# Designing a nanobody against a DUF3892 protein

The target was a DUF3892 domain-containing protein from Acetobacteraceae, possibly a single domain of a longer chain. The site combined several strands and their neighbouring loops, with hydrophobic side chains set among many charged ones.

Target sequence: MSEKWAKYIIVAVRYNSSDKHIHSVKRCEDLGDKLGDSEVRTKNAIVNAIENKNLTYATAYQDESGEWVEGAKVSVVVVNGKKYLRTDSNKKEEDNLGNLPEF

Starting nanobody: QVQLAESGGGLVQPGGSLRLSCSASGGIFNIKESGWYRQAPGKQRELVASIELFRSGPTNYADSVKGRFTISRDNVEKRVYLEMNNLKPEDTAVYYCNADGVFGNYWGQGTQVTVSS

Structure prediction before any mutation:
Amino acid sequence: MSEKWAKYIIVAVRYNSSDKHIHSVKRCEDLGDKLGDSEVRTKNAIVNAIENKNLTYATAYQDESGEWVEGAKVSVVVVNGKKYLRTDSNKKEEDNLGNLPEF
Amino acid sequence: QVQLAESGGGLVQPGGSLRLSCSASGGIFNIKESGWYRQAPGKQRELVASIELFRSGPTNYADSVKGRFTISRDNVEKRVYLEMNNLKPEDTAVYYCNADGVFGNYWGQGTQVTVSS
Repeated sequence: MSEKWAKYIIVAVRYNSSDKHIHSVKRCEDLGDKLGDSEVRTKNAIVNAIENKNLTYATAYQDESGEWVEGAKVSVVVVNGKKYLRTDSNKKEEDNLGNLPEF
Repeated sequence: QVQLAESGGGLVQPGGSLRLSCSASGGIFNIKESGWYRQAPGKQRELVASIELFRSGPTNYADSVKGRFTISRDNVEKRVYLEMNNLKPEDTAVYYCNADGVFGNYWGQGTQVTVSS
């Protein structure tokens, strides 16, 4: 059985049109050898899951050969009283989940 | 829009072999699982073989085809294949390619396989 990367895997992102903040994501449960069904969740739902429900998130993407590749763990970063989703420890005033497809 | 196309079907004698190919056009990707299904006249569509694309996950086969059929993927050509060996009259059906992805579930139009003397 393959090691899970997290409880959930973010596989796509939808940004607000005007400010590049995340509106919502598509996530799938990490089932080990497969991904569960994709589900849309708002940014706020993901923040709440990480902070208050101790649920873990990572990103993944499918490379040009069609192989799914592990991305990075997702954390909540607070800058100037606002919360952002990031895959790095950078304290920038923006969300950044890497190079995920948009929906 | 993603569109799947099957090729490689045809008429073959019992004991023969065929290789089915599935290609995608339009948008690519974020496919979690690919597979082959078949439907014979008067029967429900059934899974023949599948391959999980997440973490190079397992292949799966219907009991009736184990040891005779092999699903595989060509990473360079981005195609999914079904190698069918030792074909039997019971394998006669329309074969469909399926791709289950993050953004949707996709089906091909089907290719006829007929195994007859």

All structures and binding effects described here were computed, not measured. Residues are numbered sequentially along each chain, without an antibody numbering scheme. Each step made substitutions in the binder and was compared with the working design, the best one up to that point.

1. Asn30 to Trp in CDR1 and Phe54 to Tyr in CDR2 ranked far lower than the starting design. Trp30 kept a backbone hydrogen bond to target Gln62 but left target Trp68 to lie against Tyr61, Gln62 and Pro101. Tyr54 gained a hydrogen bond to target Asp30 and lost contact with target Trp5, while binder Arg73 lost its bond to the backbone of target Gly66. The new contacts apparently did not make up for the old.

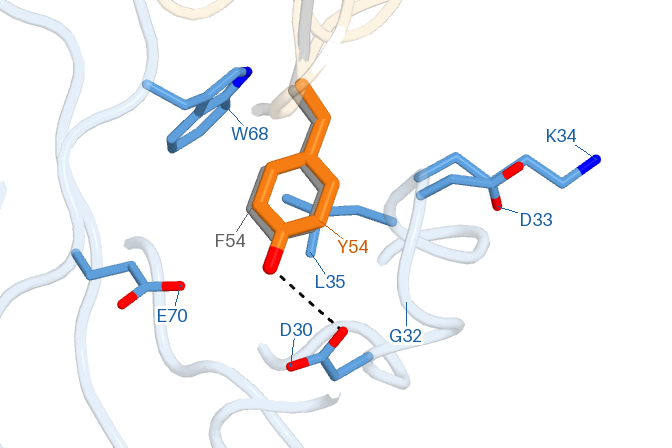
Phe54 to Tyr, with the old side chain gray, the new one orange and target residues, including Asp30, Leu35 and Trp68, blue. These views use one predicted model apiece and draw its polar contacts as dashes; only those that persist from model to model count as bonds in the text.

2. Glu52 to Tyr, Phe54 to Tyr and Arg55 to Ala, all in CDR2, were predicted to weaken binding greatly. Arg55 had formed a salt bridge with target Asp30 and hydrogen bonds to the target backbone at Glu3 and Gly32. An alanine side chain can do neither, which is a plausible cause, although the variant could not be placed reliably on the target.

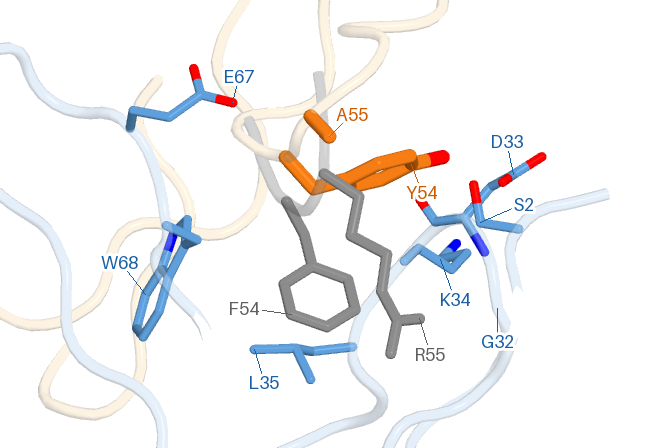
Phe54 to Tyr and Arg55 to Ala, overlaid on the earlier pose near target Gly32, Lys34 and Trp68.

3. With Ile31 to Thr, Phe54 to Pro and Phe103 to Tyr, the modelled interface deteriorated sharply. No trustworthy pose emerged. Binder Phe54 had nestled among target Trp5, Lys34, Leu35 and Trp68, and binder Phe103, in CDR3, against target Ala12, Lys26, Pro101 and Phe103. Proline removes the aromatic face and constrains the backbone, making it a likely contributor.

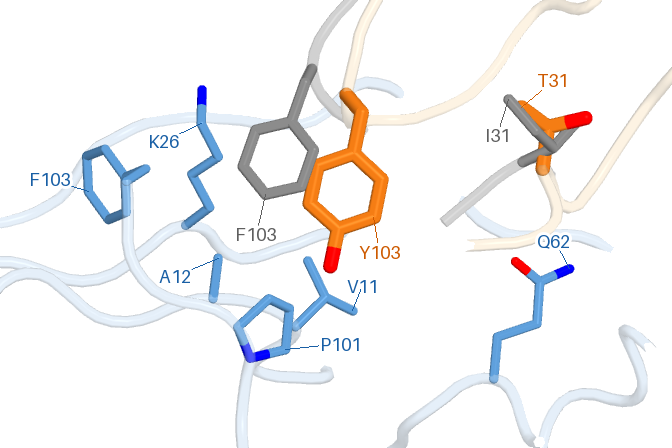
Phe103 to Tyr and Ile31 to Thr, overlaid on the earlier pose near target Ala12, Gln62 and Pro101.

4. Lys32 to Phe, Phe54 to Gly and Pro58 to Lys had a strongly negative predicted effect, and the new contacts were uncertain. In CDR1, Lys32 had rested on target Leu35 and hydrogen-bonded to the backbone of target Gly36. Phenylalanine has no side-chain donor, and glycine at 54 probably left the adjoining hydrophobic surface uncovered.

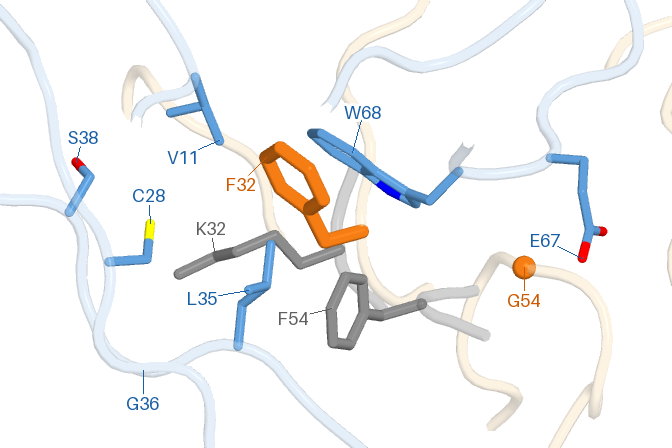
Lys32 to Phe and Phe54 to Gly, overlaid on the earlier pose near target Leu35, Gly36 and Trp68.

5. Leu53 to Glu and Phe54 to Leu ranked much lower, with no dependable pose. Leu53 had only grazed target Trp68, and glutamate brought a negative charge toward an already acidic site. Leucine kept position 54 hydrophobic, so a flat ring may matter there, but the effects of charge and shape could not be separated.

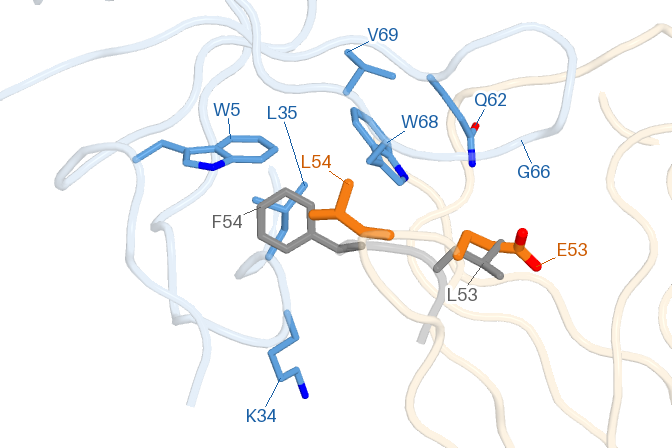
Phe54 to Leu and Leu53 to Glu, overlaid on the earlier pose near target Trp5, Leu35 and Trp68.

6. Phe54 to Thr and Ser56 to Arg were predicted to weaken binding severely, leaving the binder's placement unclear. Ser56 had lightly brushed target Glu67, so arginine might have found an acidic partner. Any such benefit seems to have been outweighed, perhaps because threonine is too small to span the surface that Phe54 had covered.

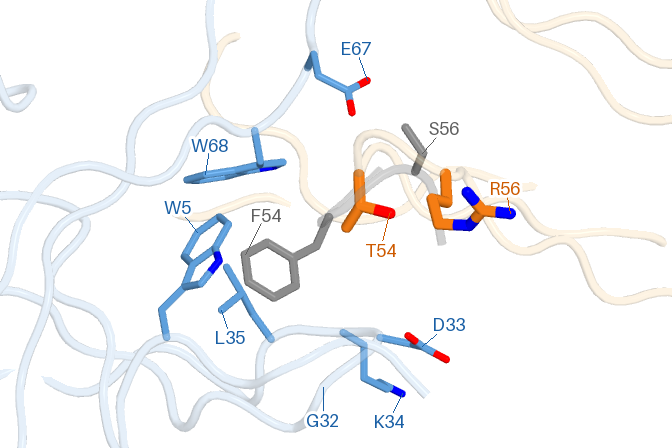
Phe54 to Thr and Ser56 to Arg, overlaid on the earlier pose near target Asp33, Glu67 and Trp68.

7. Ile31 to Leu, Lys32 to Tyr and Arg55 to Asn ranked far lower, and the model settled on no clear arrangement. Ile31 had bonded through its backbone to target Gln62 and Trp68, which leucine could in principle also do. The likelier cost was removing positive side chains beside the target's acidic loop, including the salt bridge to its Asp30.

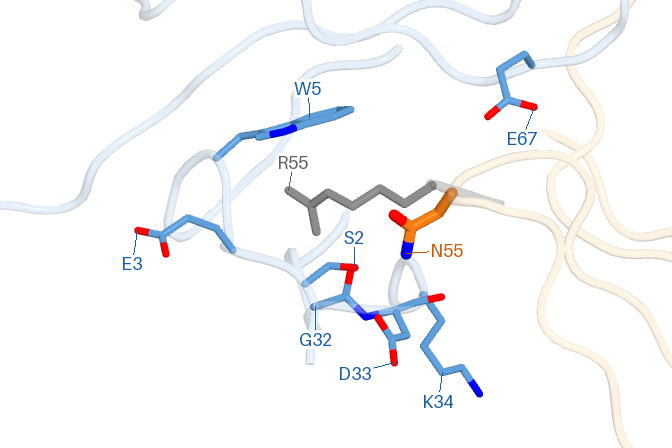
Arg55 to Asn, overlaid on the earlier pose near target Glu3, Trp5 and Gly32.

8. Pro58 to Val and Phe103 to Met ranked higher, and this variant became the working design. Val58 gave up proline's contact with target Asp33, and Met103 touched only target Phe103. However, binder Ser56 now met target Asp33 and bonded to its backbone, and binder Asn30 gained a bond to the backbone of target Gln62, although binder Arg73 lost its bond to target Gly66. Removing proline may have let CDR2 settle differently, but neither substitution was tested alone.

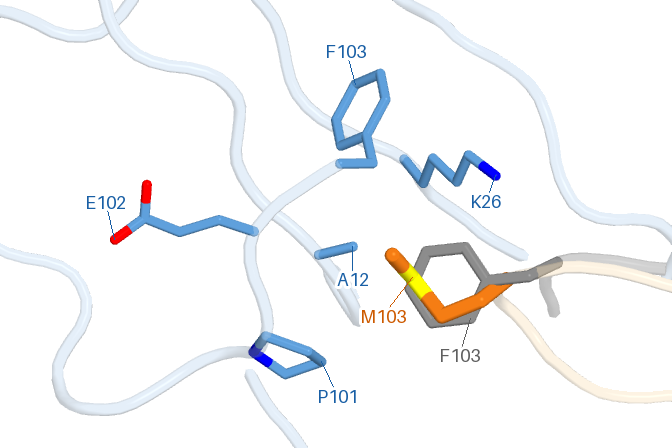
Binder Phe103 to Met, beside target Ala12, Lys26, Pro101 and Phe103.

9. After Ile31 to Trp and Met103 to Tyr, the modelled interface deteriorated greatly. Tyr103 stayed against target Phe103 and added a hydrogen bond to the backbone of target Glu102. Position 31, though, lost its backbone bond to target Gln62, and neighbouring Lys32 lost its bond to target Gly36, suggesting that the bulky tryptophan displaced CDR1.

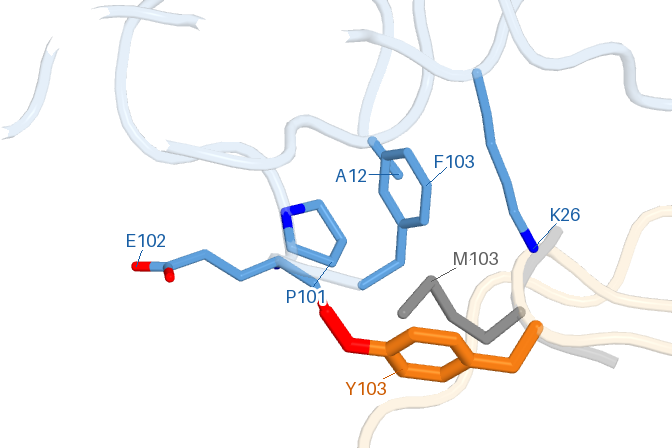
Met103 to Tyr, beside target Pro101, Glu102 and Phe103.

10. For Phe29 to Ala, Asn30 to His and Ile31 to Gly, the predicted effect was negative. Ala29 and His30 made no lasting target contact, so Asn30's bonds to target Gln62 and its packing against target Trp68 were gone. Gly31 kept its backbone bonds, which need no side chain. Binder Lys78 gained a bond to the backbone of target Glu64, but binder Asp100 came close to target Asp37, a potentially repulsive pairing.

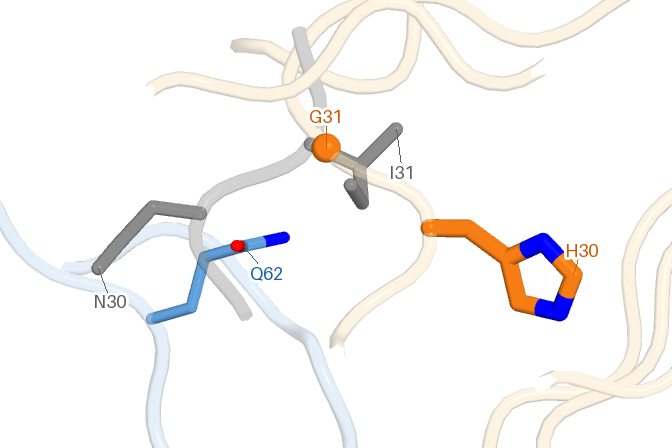
Asn30 to His and Ile31 to Gly near target Gln62, with the old binder overlaid on the new pose.

11. Ile31 to Val and Leu53 to Tyr left the ranking essentially unchanged and were not carried forward. Valine, branched like isoleucine, preserved the backbone bonds to target Gln62 and Trp68, while Tyr53 only skimmed those residues. Gains elsewhere, including a salt bridge from binder Glu52 to target Lys34, may have been offset by binder Ser56 letting go of target Asp33.

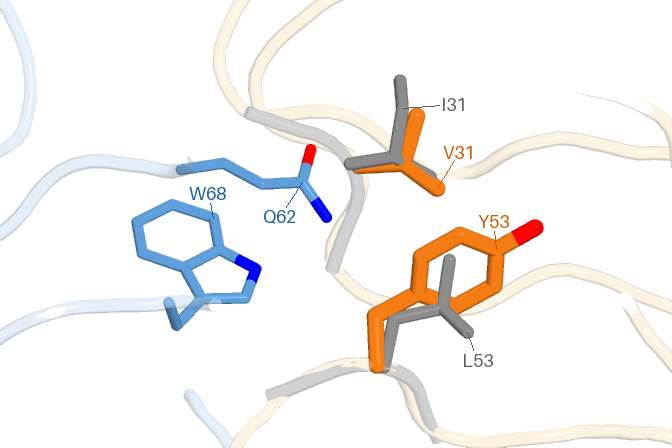
Ile31 to Val and Leu53 to Tyr, beside target Gln62 and Trp68.

12. Lys32 to Gly and Phe54 to Glu were predicted to weaken binding drastically, and no reliable complex was obtained. Both original side chains had leaned on target Leu35. The substitutions probably stripped away that packing while putting a carboxylate on a hydrophobic patch bordered by target aspartates.

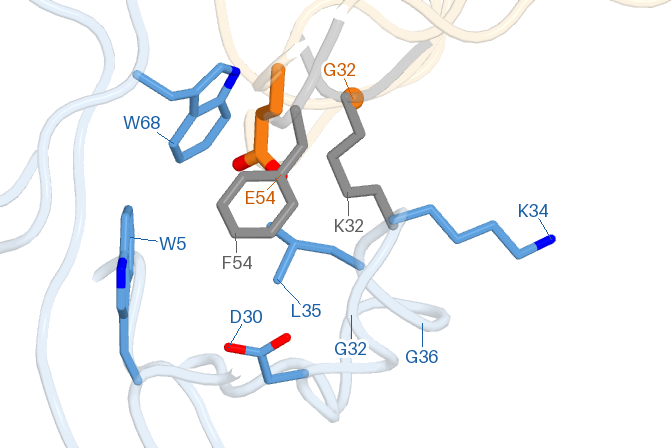
Phe54 to Glu and Lys32 to Gly, overlaid on the earlier pose near target Asp30, Leu35 and Trp68.

13. With Asn30 to Ser, Glu52 to Gln and Ser56 to Gly, the modelled interface improved, and all three joined the working design. Ser30 stayed against target Trp68 without asparagine's bonds to target Gln62, and Gln52 lay against target Lys34 as glutamate had. Gly56 released target Asp33, which binder Val58 now touched. Shedding a negative charge near an acidic loop may have helped, but the contacts do not clearly explain the gain.

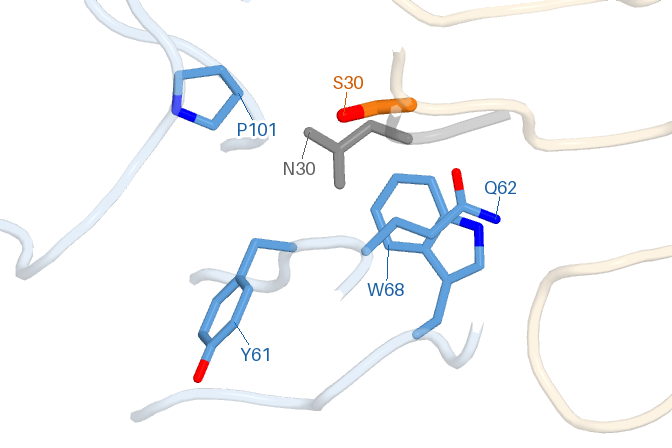
Asn30 to Ser, beside target Tyr61, Gln62 and Trp68.

14. Ile31 to Phe, Gln52 to His and Leu53 to Arg ranked far lower. Ile31 and Leu53 had both sat by target Gln62 and Trp68, and Gln52 against target Lys34. Larger side chains at 31 and 53 may have crowded the backbone bonds of CDR1, though there was no credible pose to confirm it.

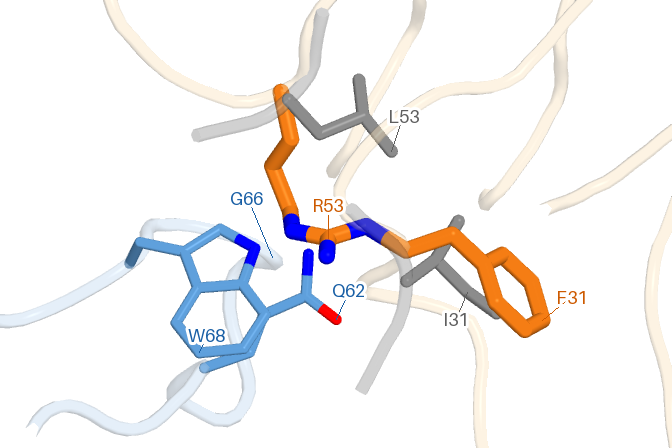
Leu53 to Arg and Ile31 to Phe, overlaid on the earlier pose near target Gln62, Gly66 and Trp68.

15. Ile28 to Val and Val102 to Gly had a large negative predicted effect, with the binding geometry unresolved. Ile28 had made no consistent target contact, whereas Val102 in CDR3 had fitted against target Val11 and Trp68 and bonded through its backbone to target Lys26 and Ser38. Glycine is therefore the likelier cause, since it removes that packing and loosens the loop.

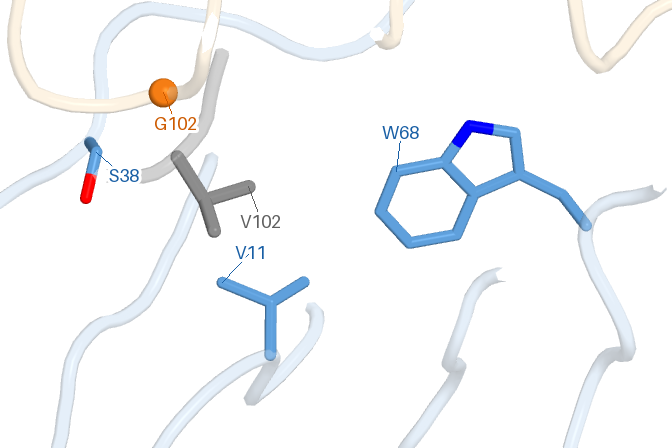
Val102 to Gly, overlaid on the earlier pose near target Val11, Ser38 and Trp68.

16. Ile28 to Trp, Ser30 to Phe and Leu53 to Lys ranked much lower and gave no convincing pose. Ser30 had sat against target Trp68, with Leu53 at the fringe of the same residue. A large ring at 30 may fit poorly there, and a charge at 53 may also have hurt.

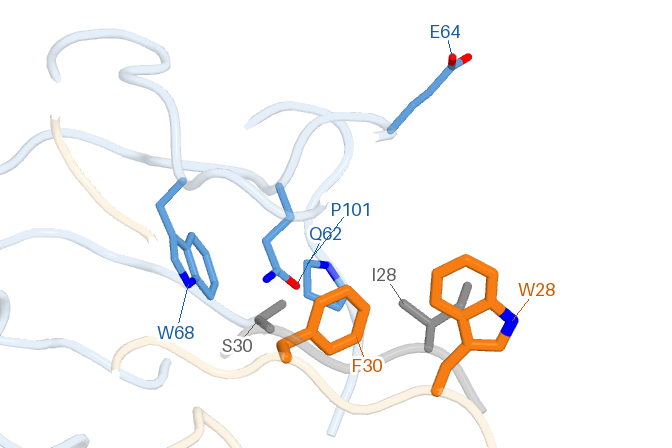
Ser30 to Phe and Ile28 to Trp, with target Gln62, Glu64, Trp68 and Pro101.

The best design overall came from step 13 and carried Asn30 to Ser, Glu52 to Gln, Ser56 to Gly, Pro58 to Val and Phe103 to Met. It ranked higher than the start, and its interface was predicted with moderate confidence.

Final nanobody: QVQLAESGGGLVQPGGSLRLSCSASGGIFSIKESGWYRQAPGKQRELVASIQLFRGGVTNYADSVKGRFTISRDNVEKRVYLEMNNLKPEDTAVYYCNADGVMGNYWGQGTQVTVSS

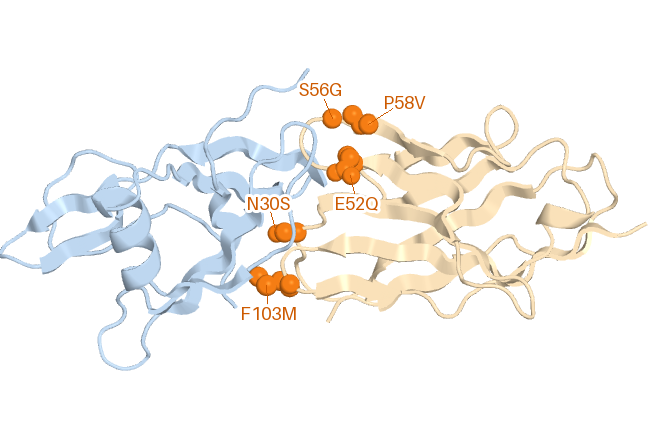
The whole final complex, with the target pale blue, the binder pale orange and side chains that differ from the start as orange spheres.

Because substitutions always came in groups, this target's preferences at individual positions are inferences. The predictions favor a binder that covers target Leu35 and Trp68 with Phe54, and target Val11 and Trp68 with a compact hydrophobic residue such as Val102. They also favor long, positive side chains along the acidic loop, with Arg55 pairing with target Asp30 and Lys32 reaching the backbone of target Gly36. Isoleucine or valine suited binder position 31, whose backbone bonded to target Gln62 and Trp68.

Around that core, the predictions favor small binder residues at 30 and 56, neutral glutamine at 52, valine at 58 and flexible methionine at 103. They argue against rings at 30, 31 or 52, a charge at 53 and tyrosine at 103. Above all, they favor keeping Lys32, Arg55, Val102 and especially Phe54, since every variant that replaced one of these ranked far lower.